Q: The target is a Rap1a/Tai family immunity protein from Geminicoccus.

Target sequence: TFRTEPRPERGDPKTVAPYMARSGGQGRTDMRITTAAAAIWMATGAAALAQPVDLDTYQMRTFSDVVKVCASSDEQAAQFCRGWLVGNGSLYLTLVQAKRIPQWACADPIPSLDEIRRAIVAYGQANPQTGSESAVDGFWRAASSIWPCGKS

Starting minibinder: MEELKPLLEKQLKIFDDSPKGQKLKAFQRDVFSVLAKKETDEPLDPNIVVEIVKKEGLENVPKEEIAFALGHVIFFVQNARRLPEEFLEYLEQ

Predicted structure:
């Protein structure tokens, strides 16, 4: 299913952060797809305290990127990860139910978003050789390994 | 990509029908339109996303909600483009 957490509303004010990448007052605005979250990182990039996730990582090109974003304790990275996982799960189930693709992973019961996030992070950390795979390929390889369909 | 629009609309139901939910759905449709034109891992221009946030009146929405919505639509498009063939091949190993 594509059930998701409630609309993550926290009040109104934090408006400037997503927009602070407007024309990039800082030299990293050439980071592309990692936009609102990346812009937020860049605007708070001076607080590059303990954050491992940079703007290029938010482009989600490789499975290593997925692991880094999903392992981050930063709330923006965590919410980006949750959205990414929801889109993944919802699309997959829709396509399976429509008979457009076969079932690739066979979790029983269906795991929560947090269970998926933790399992994928643990898999990627235990299997760093998979980090160079594309984000999509690496994710489903991990999921197929964690929740294999070979059971009767 | 055109065949994915009905699936995208189904995915958009994760947002409710409040004024903010409607804007988030519009944001995702706009991002989808940009991503649908890309053929590879070409990155989405951050300035384009900032423009879309402005266009849809989302400047006052918390950045965490924008990040969720962005991750959702990016993964949806990227996965849909690649799922039928690459994962079938993988699973046959």
């Amino acid at each position: 299913t594509f059930r998701t957490e409630p609309r993550p509303e926290r009040g109104d004010p934090k408006t400037v952060a997503p927009y602070m990448a407007r024309s990039g007052g800082q030299g990293r605005t050439d980071m592309r797809i990692t936009t609102a979250a990346a812009a937020i990182w860049m605007a708070t990039g001076a607080a590059a305290l303990a954050q491992p996730v940079d703007l290029d990582t938010y482009q989600m090109r490789t499975f290593s990127d997925v692991v880094k974003v999903c392992a981050s304790s930063d709330e923006q990275a965590a919410q980006f990860c949750r959205g990414w996982l929801v889109g993944n799960g919802s699309l997959y189930l829709t396509l399976v139910q429509a008979k457009r693709i076969p079932q690739w992973a066979c979790a029983d019961p269906i795991p929560s978003l947090d269970e998926i996030r933790r399992a994928i992070v643990a898999y990627g950390q235990a299997n760093p050789q998979t980090g160079s795979e594309s984000a999509v390929d690496g994710f489903w390889r991990a999921a197929s390994s964690i929740w294999p369909c070979g059971k009767s | 990509m055109e065949e994915l629009k009905p699936l995208l609309e189904k995915q958009l139901k994760i947002f409710d029908d409040s004024p903010k939910g409607q804007k988030l759905k519009a944001f995702q449709r706009d991002v989808f339109s940009v991503l649908a034109k890309k053929e590879t891992d070409e990155p989405l221009d951050p300035n384009i996303v900032v423009e879309i946030v402005k266009k849809e009146g989302l400047e006052n929405v918390p950045k965490e909600e924008i990040a969720f919505a962005l991750g959702h639509v990016i993964f949806f498009v990227q996965n849909a483009r690649r799922l039928p063939e690459e994962f079938l091949e993988y699973l046959e190993q």

A: Every structure and binding outcome here is predicted rather than measured.

Q: What does L83F do? The binder's Leu83, in a loop, rests against the target's Leu91 and Leu95.

A: Predicted affinity is about unchanged, so the starting design remains the current lead. Phe83 meets the target's Trp104, Val136 and Trp140 instead, apparently trading one hydrophobic patch for another.

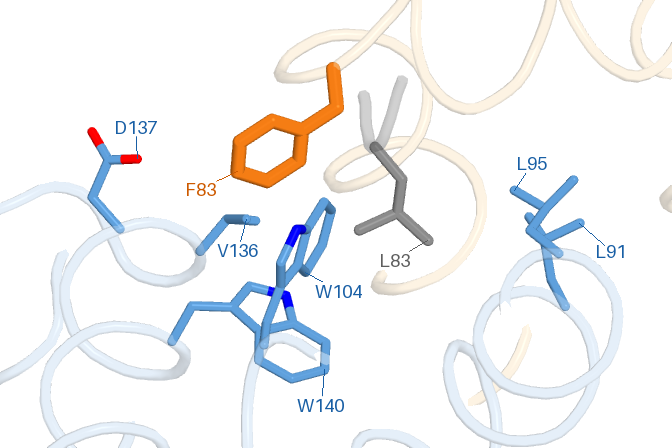
L83F near target Leu91, Leu95 and Trp104, with the old side chain gray, the new one orange and target residues blue. These views use one predicted model apiece and draw its polar contacts as dashes; the text goes by what most predictions agree on, which may be fewer bonds.

Q: And K63L? Lys63, in binder helix 4, touches target Ile40 and Gln76.

A: Predicted affinity decreases sharply. Leu63 keeps only the Gln76 contact, and this polar neighbor may suit a flexible, charged side chain better.

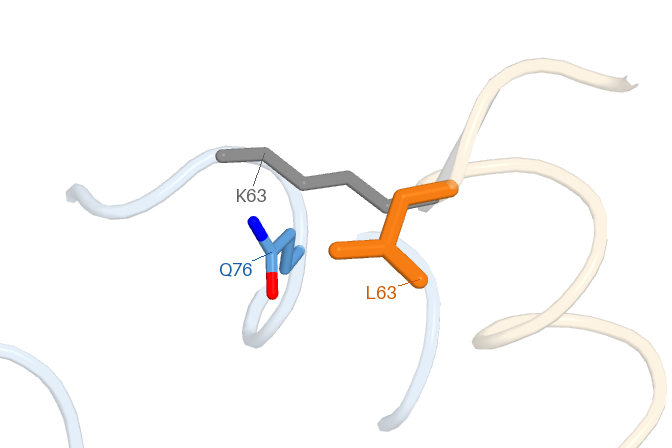
K63L beside target Gln76, with the old binder overlaid on the new pose.

Q: In the same helix, Asn79 touches target Leu91. How does N79F fare?

A: It outperforms the start in silico and becomes the current lead. Phe79 reaches target Leu91, Tyr92, Trp104 and Val136, probably filling a hydrophobic pocket that a small amide cannot.

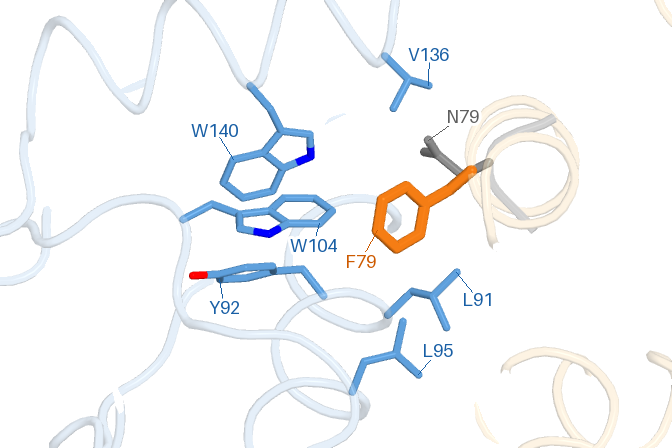
N79F among target Leu91, Tyr92, Trp104 and Val136.

Q: What about F75G? Phe75, also in helix 4, lies against target Trp84, Gly87, Asn88 and Val136.

A: The swap is predicted to boost binding and joins N79F in the current lead. The Gly75 backbone hydrogen-bonds to target Asn88, which binder Phe79 now touches too. Removing the phenyl ring may let the helix seat better.

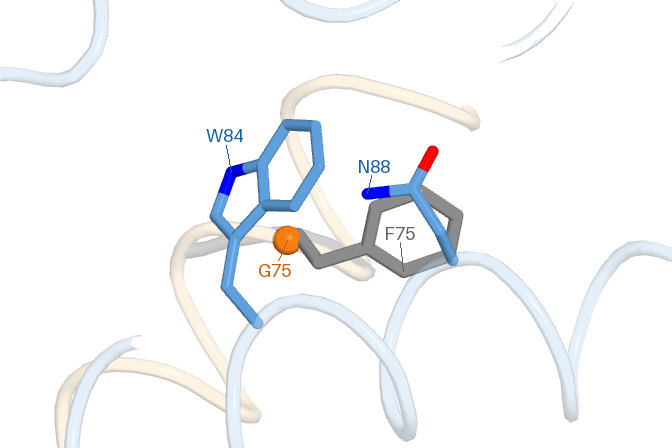
F75G next to target Trp84 and Asn88.

Q: Phe68 in helix 4 spans target Gln79, Arg82, Gly83 and Val86. What happens with F68V?

A: The variant performs about level in silico and is not kept. Val68 retains only Gln79, so the contacts don't explain the tolerance.

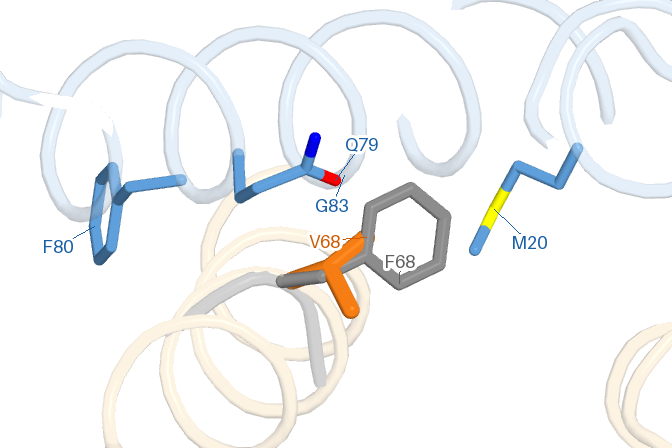
F68V near target Gln79, Phe80 and Gly83.

Q: And Q78A? Gln78 in helix 4 hydrogen-bonds to target Trp84 and the backbone of Gln59 and Met60.

A: Predicted affinity holds steady, and Gln78 stays. Ala78 only grazes target Trp84 and Val136. Perhaps those hydrogen bonds gain little over bonds to water.

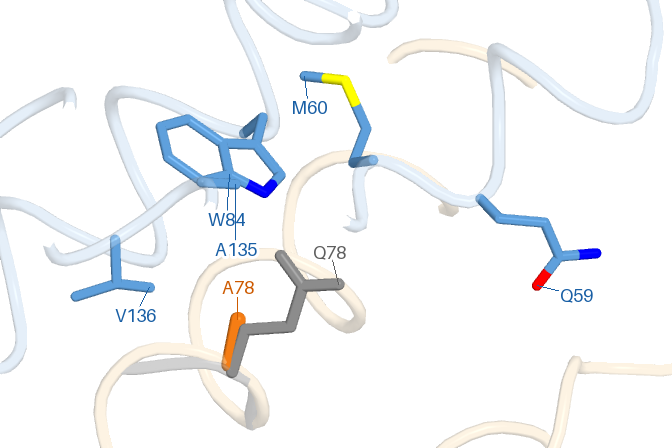
Q78A beside target Gln59, Met60 and Trp84.

Q: Val49, in binder helix 3, has no stable contact with the target. What does V49L do?

A: It leaves predicted binding much the same and is set aside. Leu49 finds no lasting partner on the target either.

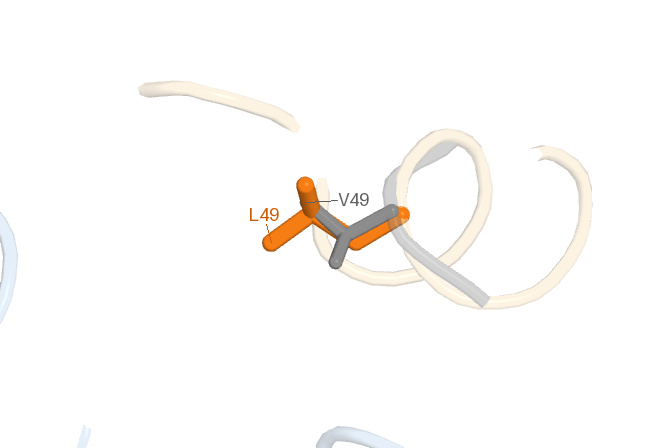
V49L, with no target residue near enough to draw.

Q: How about H72L? His72 in helix 4 covers target Gly83, Val86 and Gly87.

A: It roughly matches the current lead in silico, without replacing it. Leu72 covers the same residues, suggesting that shape matters more here than polarity.

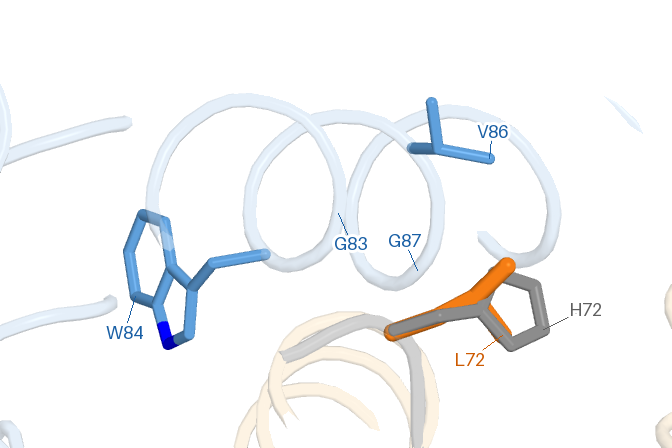
H72L against target Gly83, Val86 and Gly87.

Q: In binder helix 5, Phe87 has no consistent target contact in the current lead. What comes of F87L?

A: Predicted affinity increases, and the current lead now carries N79F, F75G and F87L. Leu87 nestles against target Leu95 and Ile101, while binder Tyr90 gains target Leu95 and Ala98. The smaller side chain plausibly lets helix 5 settle onto this hydrophobic patch.

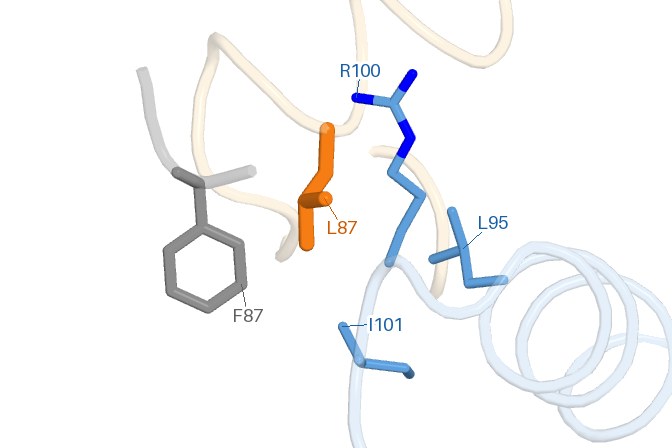
F87L near target Leu95, Arg100 and Ile101.

Q: And D16Y? Asp16, in a binder loop, just brushes target Thr1.

A: This swap is predicted to diminish binding and is dropped. Tyr16 makes no stable target contact, and losing so faint a touch hardly explains the result.

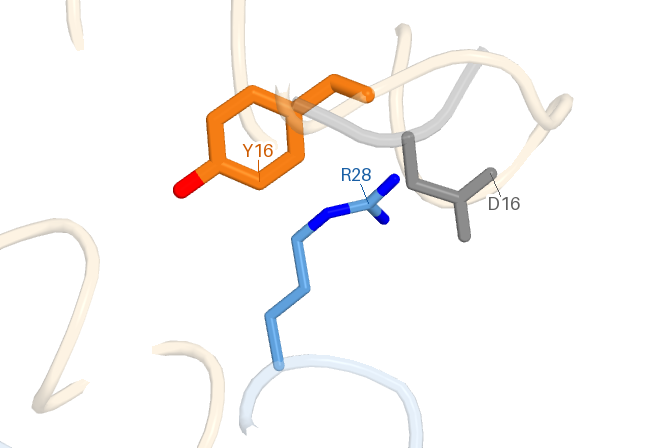
D16Y with target Arg28.

Q: Leu44, in another binder loop, hydrogen-bonds through its backbone to target Gln59. How does L44N compare?

A: It underperforms in silico, so Leu44 stays. Asn44 keeps the backbone bond, which leaves the cause unclear. Leucine may help support the binder's own loop.

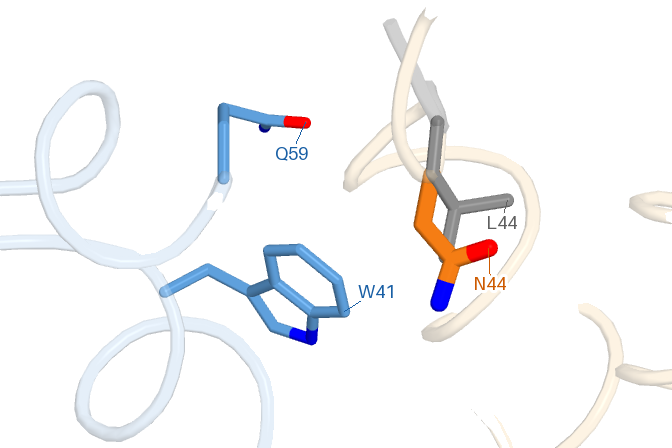
L44N near target Trp41 and Gln59.

Q: What about I74F? Ile74 in helix 4 leans on target Phe80.

A: Predicted affinity hardly moves, and the current lead stands. Phe74 keeps Phe80 and adds target Gln59, so there seems to be room for a ring but little reward.

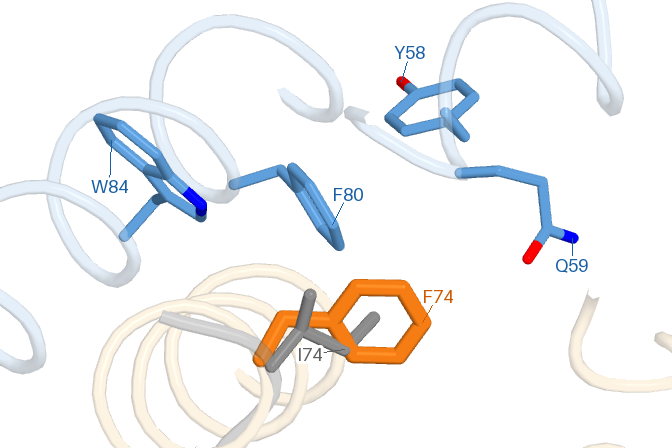
I74F beside target Gln59 and Phe80.

Q: Gly71 in helix 4 lightly touches target Phe80, Gly83 and Trp84. What does G71P do?

A: The variant is about even in silico, and Gly71 stays. Pro71 sits more firmly on those residues, but binder Glu64, Ala67 and His72 lose target Glu75, Phe80 and Gly83, respectively. Gains and losses may cancel.

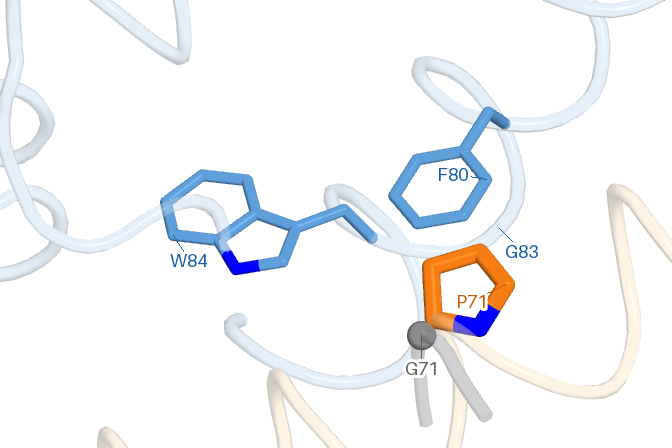
G71P facing target Phe80, Gly83 and Trp84.

Q: And G75H? In the current lead, the binder's Gly75 only skims target Trp84, Gly87 and Asn88.

A: Predicted binding is essentially unchanged, so glycine is retained. His75 lies against those residues and hydrogen-bonds to the Trp84 backbone. A ring can therefore fit, and histidine's polarity may offset its bulk in a way phenylalanine cannot.

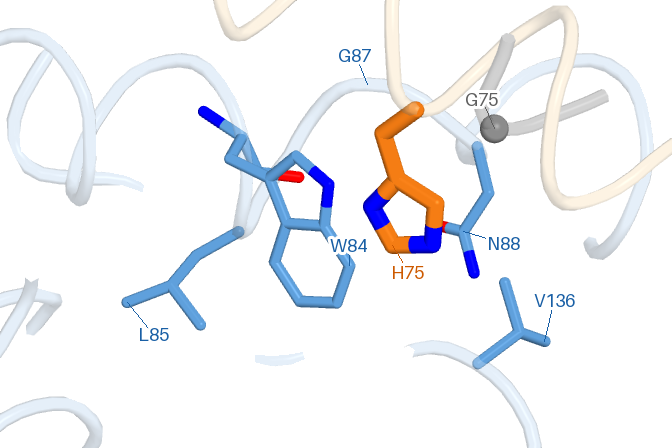
G75H near target Trp84, Gly87 and Asn88.

Q: Back at binder Gly71, with its faint contact to target Phe80, Gly83 and Trp84, how does G71V fare?

A: It underperforms by a wide margin in silico. Val71 presses on Phe80 and Trp84, while binder Ala67, Phe68 and Leu70 lose target Gln76, Gln79 and Phe80, respectively. Branched valine may wedge the helix away more than proline's compact ring does.

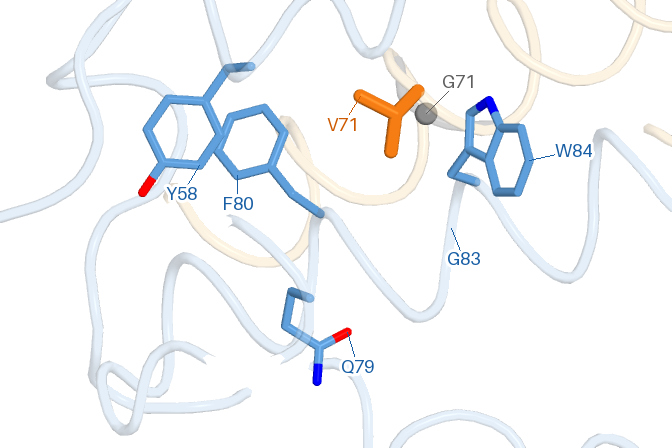
G71V beside target Gln79, Phe80, Gly83 and Trp84.

Q: What about F79N? The binder's Phe79 now contacts target Asn88, Leu91, Tyr92, Trp104 and Trp140.

A: Predicted affinity decreases, so Phe79 stays. Asn79 hydrogen-bonds to target Asn88 and touches Leu91 and Val136, but loses the aromatic partners. The polar bonds apparently cannot replace that packing.

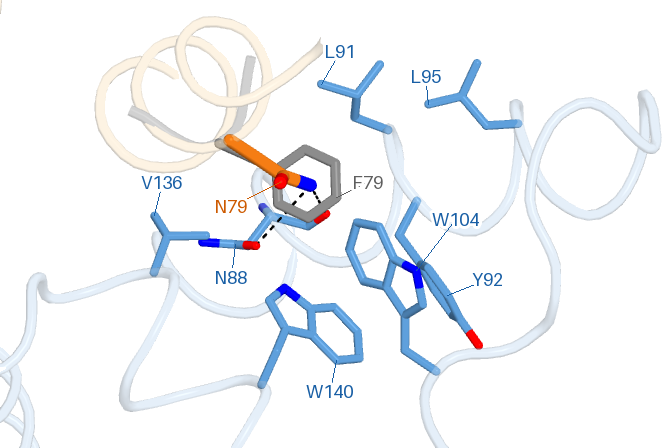
F79N among target Asn88, Leu91, Tyr92, Trp104 and Trp140.

Q: Which design comes out best overall?

A: The one carrying N79F, F75G and F87L. It far outperforms the start in silico, and its interface is predicted with confidence.

Final sequence: MEELKPLLEKQLKIFDDSPKGQKLKAFQRDVFSVLAKKETDEPLDPNIVVEIVKKEGLENVPKEEIAFALGHVIGFVQFARRLPEELLEYLEQ

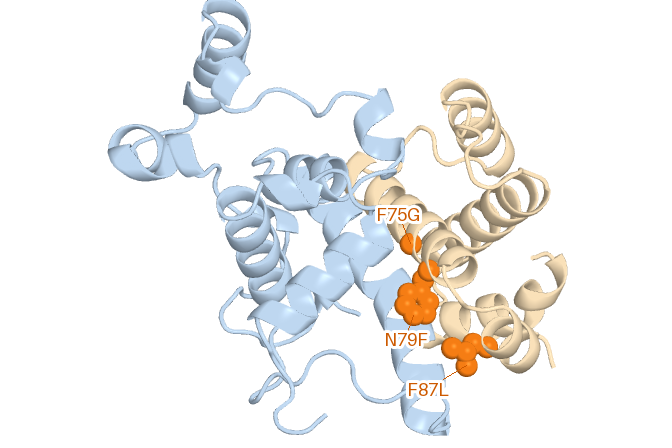
The final complex, with the target pale blue, the binder pale orange and side chains that differ from the start as orange spheres.

Q: What does this target want from a binder?

A: The predictions favor binder helix 4 lying along the target's helical surface from Glu75 to Tyr92. The clearest preference is for phenylalanine at binder position 79, among target Leu91, Tyr92, Trp104 and Trp140. Glycine or histidine is favored over phenylalanine at binder position 75, and leucine over phenylalanine at 87, where helix 5 meets target Leu95 and Ile101. Binder Arg82 forms a modelled salt bridge with target Asp137, though no swap tests it.

Binder positions 49, 68, 72, 74, 78 and 83 tolerate the swaps tried, without predicted gain. The predictions favor keeping the binder's Lys63 and Gly71, with proline tolerated at 71. They argue against tyrosine at 16 and asparagine at 44, and most strongly against leucine at 63 and valine at 71.